Interviewer: What is the target?

Designer: It is a RiboL-PSP-HEPN domain-containing protein from an unclassified Boseongicola, and the sequence may cover just one domain. The site is mostly helical, formed by one stretch near the start of the chain and another near its end.

Interviewer: The target sequence is: MSKLAMLELCGWIEVSMDDCILRASIRVLKDEGNRRRLEEKVLRNYGFEYERHFKSMMIQVFGLWGFGKIFRSVDATIAARFSSELGRLKTKRNTLAHTYTPGVTEEYDAPSAALGSFAIVKSGLQAYDSAIRKHF

The starting design, a 63-residue minibinder, is: MSIVEKAEELLKSVEGELPPEMVESFKKDLEDIKSIRSRRIKIRGAKVIFYLIKAELKEIKNQ

This is the structural model for those sequences.
Amino acid sequence: MSKLAMLELCGWIEVSMDDCILRASIRVLKDEGNRRRLEEKVLRNYGFEYERHFKSMMIQVFGLWGFGKIFRSVDATIAARFSSELGRLKTKRNTLAHTYTPGVTEEYDAPSAALGSFAIVKSGLQAYDSAIRKHF
Amino acid sequence: MSIVEKAEELLKSVEGELPPEMVESFKKDLEDIKSIRSRRIKIRGAKVIFYLIKAELKEIKNQ
Repeated sequence: MSKLAMLELCGWIEVSMDDCILRASIRVLKDEGNRRRLEEKVLRNYGFEYERHFKSMMIQVFGLWGFGKIFRSVDATIAARFSSELGRLKTKRNTLAHTYTPGVTEEYDAPSAALGSFAIVKSGLQAYDSAIRKHF
Repeated sequence: MSIVEKAEELLKSVEGELPPEMVESFKKDLEDIKSIRSRRIKIRGAKVIFYLIKAELKEIKNQ
């Protein structure tokens, strides 16, 4: 039960993050060819890591200066929790991949921890979307 | 019945068995999910919420 909830959560995060990035591209990238190239990069950059996926793709959409404006517009506590939680979830998903070794104790989040993870990531994506709409 | 409606119905039926702060958290999550324009993302988000409600109920009943 908790393992299934964690896998569903990670899947939702991946698609929601990609959607946020792609919706941002529609607002600022007017050339259809450039939007398609970005879409291909987003789809090929699997996962939900803050640095390697979200931040990297957002910098490609807005440039360093544009991303900087967006980042400064996001509440610092929300942004920090968002980045930290994505890292924790990445680590936990990697642990799940190694959990089938006999004799190894599985470490799953309690359901309340997964609820907290969902809220943190949801709030982060909402804050970035709002900041994007404010500046672009 | 949509998964969003199923999650709302489940929450309503069990809100007396859950801590009030947790119920309010689930309600906020469902309202946020309902505002998502992408139907696929809305459905997947509602599914996460549905499973989380069921998992919390199981934890409480096992204690």

How do they meet?

Designer: Binder helix 3 runs along target residues including E8, W12, V15 and P111, while helix 2 lies against the target's L115, F118 and K122. All structures and outcomes here are computed predictions, and none has been checked by experiment. Each candidate is compared with the baseline, the best design so far.

Interviewer: What does the replacement D29A in helix 2 do?

Designer: It is far superior by the score and becomes the baseline. Binder D29 lies against target F118 and forms a salt bridge with K122. Alanine keeps the F118 contact and gives up the bridge. Binder D32 loses its own bridge to K122, but binder K28 no longer sits near that like charge, and binder M22 and I36 reach target S112 and K122. My inference is that a carboxylate beside an aromatic ring costs more than its salt bridge repays.

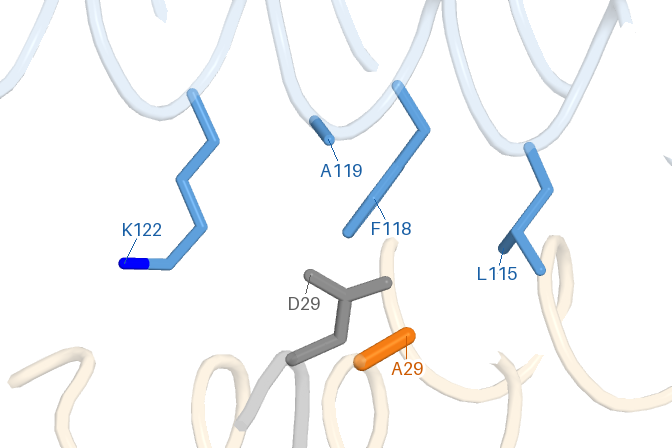
D29A near target L115, F118 and K122, with the old side chain gray, the new one orange and target residues blue. Each close-up shows one of several predicted models, with close polar atoms joined by dashes; the discussion ignores those that don't recur across predictions.

Interviewer: How does F26V/L52W fare?

Designer: This candidate is far inferior by the score. In the baseline, binder F26 and L52 both rest on target L115, and L52 also meets A114. The new complex cannot be placed with confidence, so there are no contacts to compare. Valine might leave a gap, or tryptophan might crowd the site.

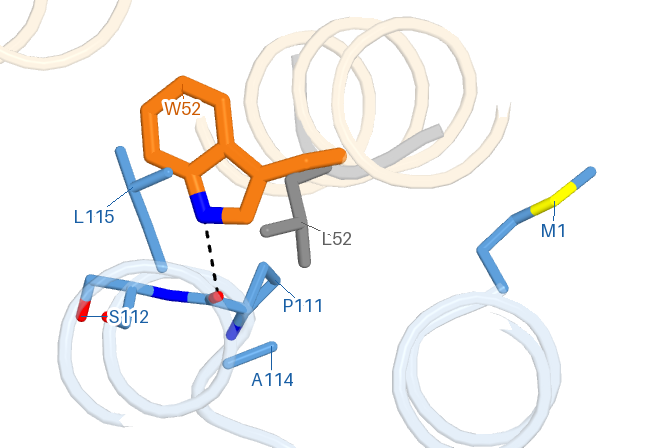
L52W with target P111, A114 and L115.

Interviewer: And D32E/A55Y?

Designer: By the score it is far inferior, again with no reliable binding arrangement predicted. Binder D32 normally touches target K122, and the small A55 fits against target M1 and P111. A tyrosine may be too large there, though the pair doesn't isolate that.

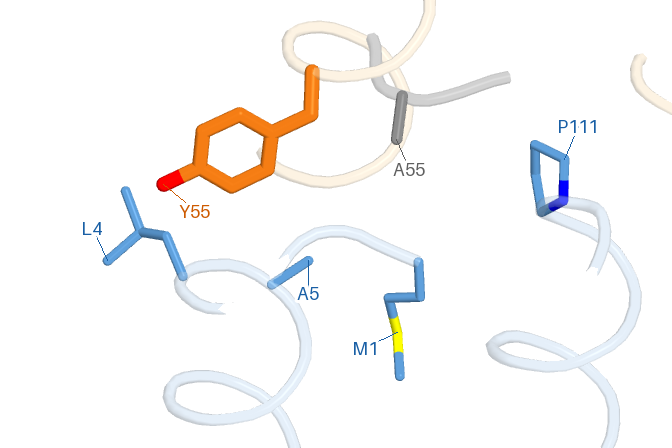
A55Y with target M1, L4, A5 and P111.

Interviewer: What happens with R44Y in helix 3?

Designer: The result is far inferior by the score. Binder R44 lies over target G11, whereas tyrosine contacts W12 and V15. Binder V48 gains target F118, and binder I41 loses V15. A flexible, positive side chain may suit this spot near the acidic target E8 better than a neutral ring does.

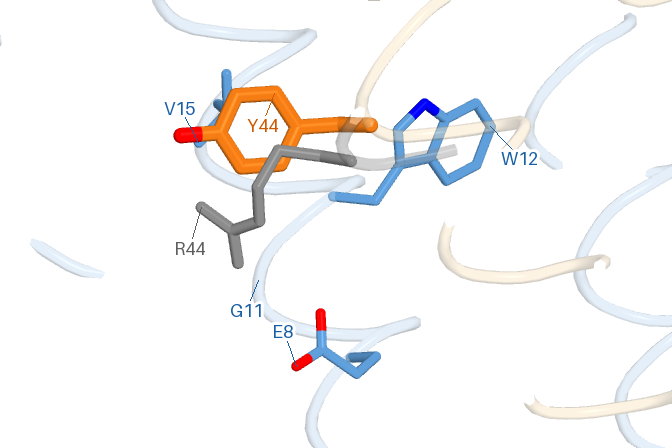
R44Y with target E8, G11, W12 and V15.

Interviewer: What about I33V/E59I?

Designer: That pair is superior by the score, and both replacements carry forward. The partners stay the same: binder position 33 meets target F118, and position 59 meets P111. Isoleucine plausibly suits the nonpolar proline ring better than glutamate does, but the contacts don't show which replacement helps.

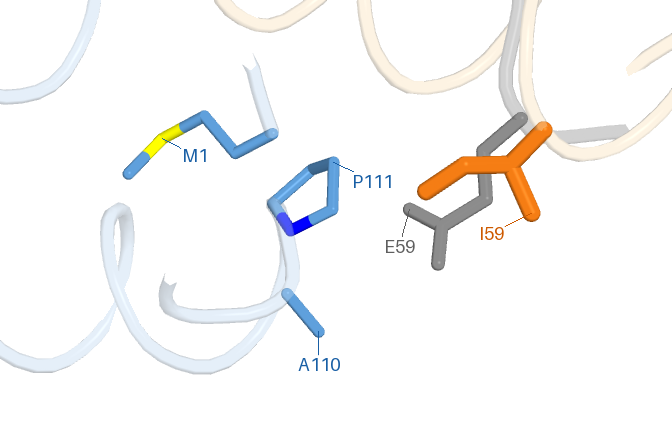
E59I with target M1, A110 and P111.

Interviewer: How does R44L/K47F compare?

Designer: It comes out inferior by the score. In this baseline, binder R44 forms a salt bridge with target E8 and covers G11, while binder K47 also lies against E8. Leucine contacts target V15 instead, and phenylalanine finds no lasting partner. Although binder I41 gains contact with target W12, removing both positive charges probably leaves E8 poorly matched.

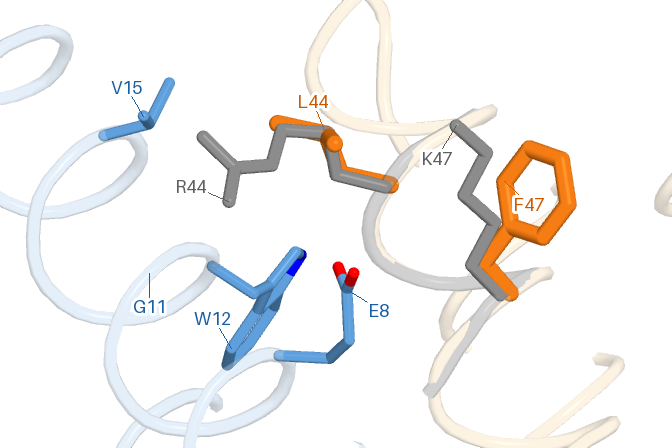
R44L/K47F with target E8, G11, W12 and V15.

Interviewer: What does I59V do?

Designer: It makes the design far inferior by the score. Binder I59 sits against target P111, which valine only grazes. The two differ by a single carbon, so reach seems to matter here, and being nonpolar is not enough.

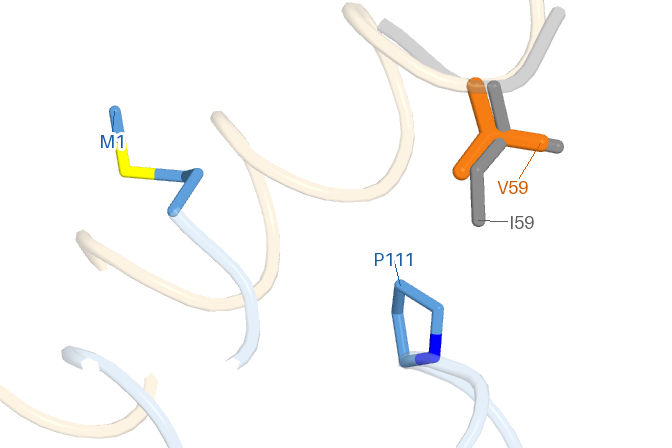
I59V with target M1 and P111.

Interviewer: And S25L/I41V?

Designer: Superior by the score, so this is the new baseline. Binder S25 hardly reaches target L115, while leucine settles against it. At binder position 41, valine keeps the backbone hydrogen bond to target W12 and the contacts with V15, S16 and D19, and it also nestles against W12. Binder A29 loses touch with target F118. Both replacements add nonpolar contact, so either could contribute.

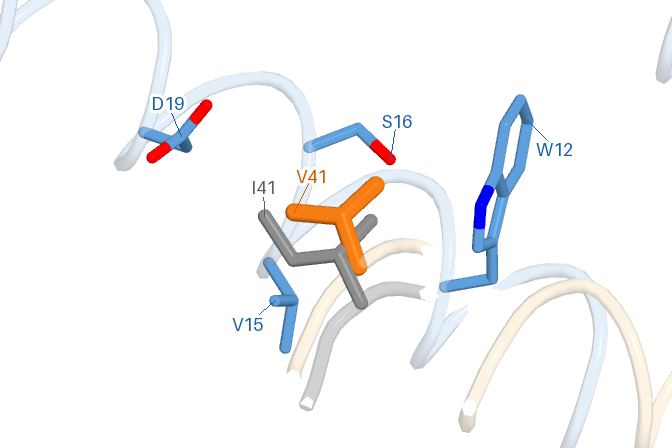
I41V with target W12, V15, S16 and D19.

Interviewer: Where does D32E/L52I land?

Designer: The score rates it inferior. Binder position 32 still touches target K122. At position 52, isoleucine keeps target A114 and L115 but trades M1 for P111. Binder I36 and I49 gain target K122 and F118, and binder S38 hydrogen bonds to target D19, yet binder L25 comes off L115. Isoleucine branches closer to the backbone and may shift the fit, though D32E could share the blame.

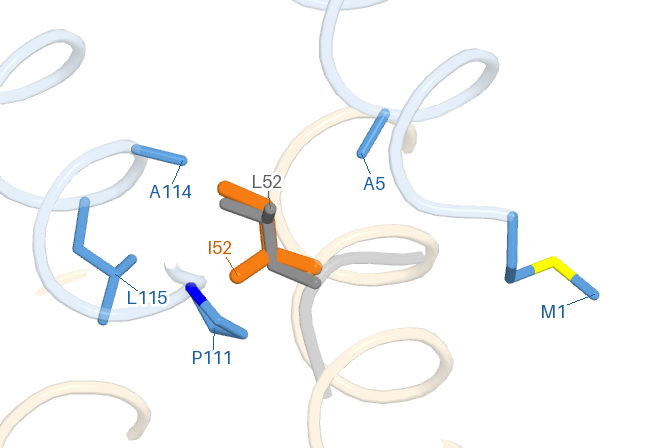
L52I with target M1, P111, A114 and L115.

Interviewer: What about V41L?

Designer: Leucine is inferior by the score. It preserves the backbone hydrogen bond to target W12 and the contacts with V15, S16 and D19, but loses valine's snug fit against W12. The earlier isoleucine lacked that fit just before it was replaced, which suggests compact valine sits more readily beside the ring.

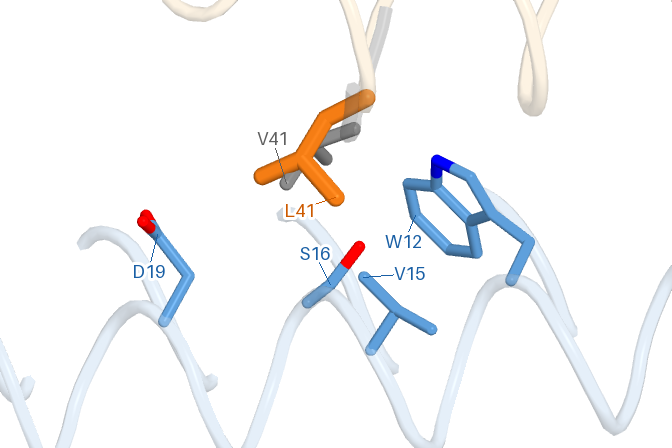
V41L with target W12, V15, S16 and D19.

Interviewer: How does K47R do?

Designer: It is about level by the score, and the baseline keeps lysine. Binder K47 touches target E8, and arginine turns that into a salt bridge. However, binder R44 loses its bridge to E8, and binder L52 loses target M1. The bridge appears simply to change hands.

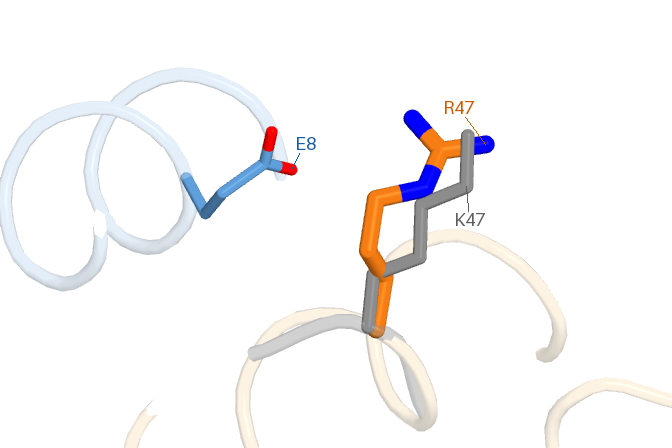
K47R with target E8.

Interviewer: And F50Y/K58E?

Designer: The score is essentially unchanged, so neither is kept. Both binder positions are in helix 3, but neither holds a contact with the target before or after. That probably explains why an added hydroxyl and a reversed charge pass unnoticed.

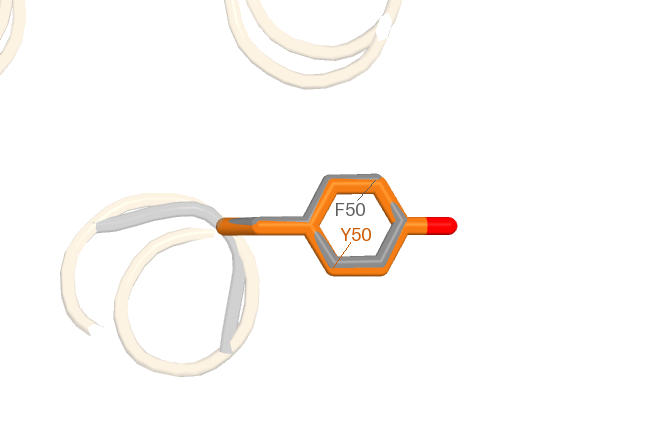
F50Y, with no target residue close enough to be drawn.

Interviewer: What follows from F26L?

Designer: This candidate is inferior by the score. Leucine still touches target L115, as binder F26 does, but neighbouring L25 loses it. Farther away, binder V41 loses both its hydrogen bond and its packing with target W12. New contacts from binder A29 to target F118 and binder S38 to target D19 don't compensate. The larger ring may help set how the whole binder sits.

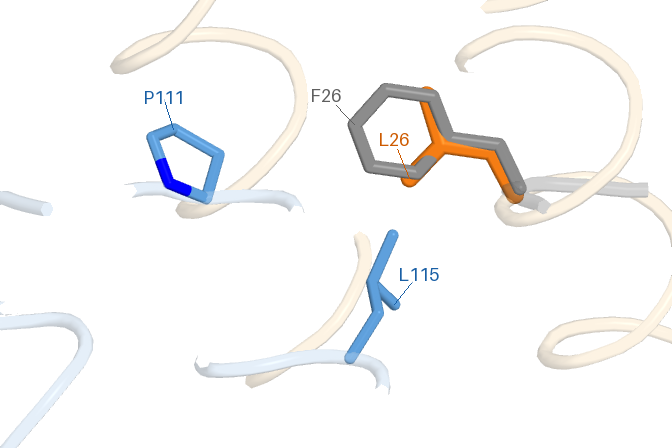
F26L with target P111 and L115.

Interviewer: How about I49V/E56R?

Designer: By the score, that is far inferior. Binder I49 just brushes target L115, and valine has no stable contact. Arginine at binder position 56 meets target P111, as glutamate does. Elsewhere, binder M22 loses P111, L25 loses L115, and V41 loses its hydrogen bond to W12, while S38 gains one to D19. The disturbance spreads across the site, and I can't assign it to one replacement.

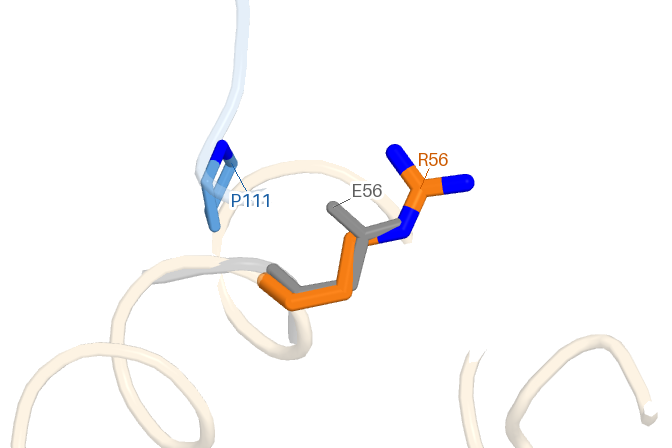
E56R with target P111.

Interviewer: What does E56V do by itself?

Designer: It is far inferior by the score. Valine retains the contact with target P111, but binder A55 loses target M1, and binder V41 loses its hydrogen bond and packing with W12. The local contacts don't explain so large a drop. In the starting design, E56 hydrogen bonds to the backbone of target S112, so an acidic group may suit this helix end, although that bond isn't seen in the current baseline.

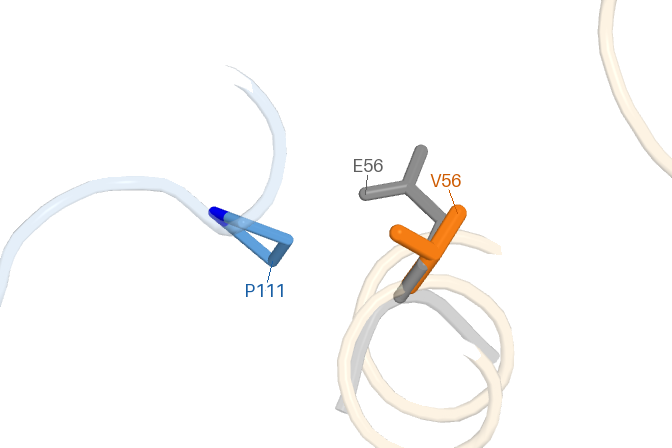
E56V with target P111.

Interviewer: And L52F?

Designer: Phenylalanine proves far inferior by the score. It keeps leucine's contacts with target M1, A114 and L115 and adds A5 and L9. Yet binder L25 loses target L115, and binder R44 loses its salt bridge to E8. I infer that the ring wedges into a space shaped for leucine and displaces other contacts.

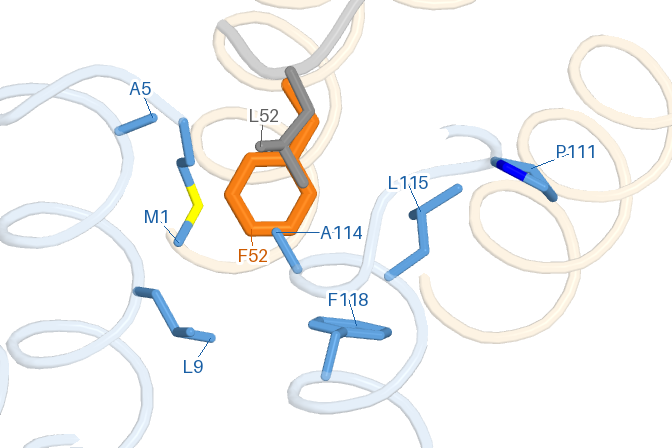
L52F with target M1, A5, L9, A114 and L115.

Interviewer: Which design is best overall?

Designer: The one carrying S25L/D29A/I33V/I41V/E59I. It is far superior to the start by the score, and its interface is predicted with confidence.

Its sequence is: MSIVEKAEELLKSVEGELPPEMVELFKKALEDVKSIRSRRVKIRGAKVIFYLIKAELKIIKNQ

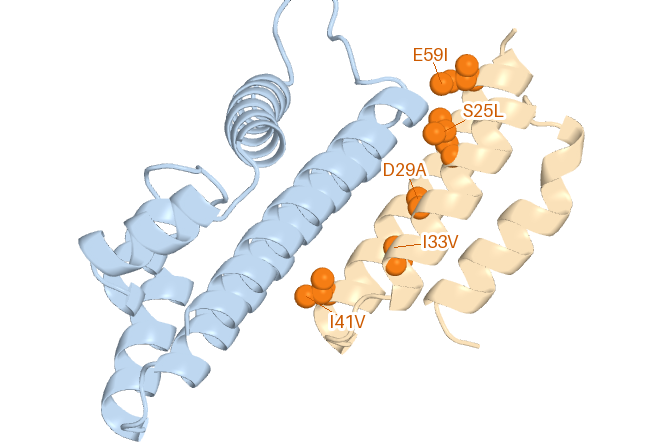
The whole final complex, with the target pale blue, the binder pale orange and side chains that differ from the start as orange spheres.

Interviewer: So what does this target want from a binder?

Designer: The predictions favor closely fitted nonpolar side chains. Around target L115, that means binder L25, F26 and L52. Near target F118, they favor alanine over aspartate at binder position 29, with valine at 33. Target W12 is matched by compact V41, with its backbone hydrogen bond, and by V48, while binder Y51 covers target L4, A5 and E8. Around target M1 and P111, the favored binder residues are M22, a small A55 and an isoleucine at 59 that is long enough to reach the proline.

The predictions also favor keeping certain charges: binder R44 and either lysine or arginine at 47 beside target E8, and glutamate at 56. Binder D32 stays against target K122, though it is never varied alone. Positions 50 and 58 appear tolerant. What to avoid is aromatic bulk at 44 or 52 and possibly 55, leucine at 26 or 41, and valine at 56 or 59. An extra contact or salt bridge is not a predicted gain in itself, especially when existing contacts are lost to make it.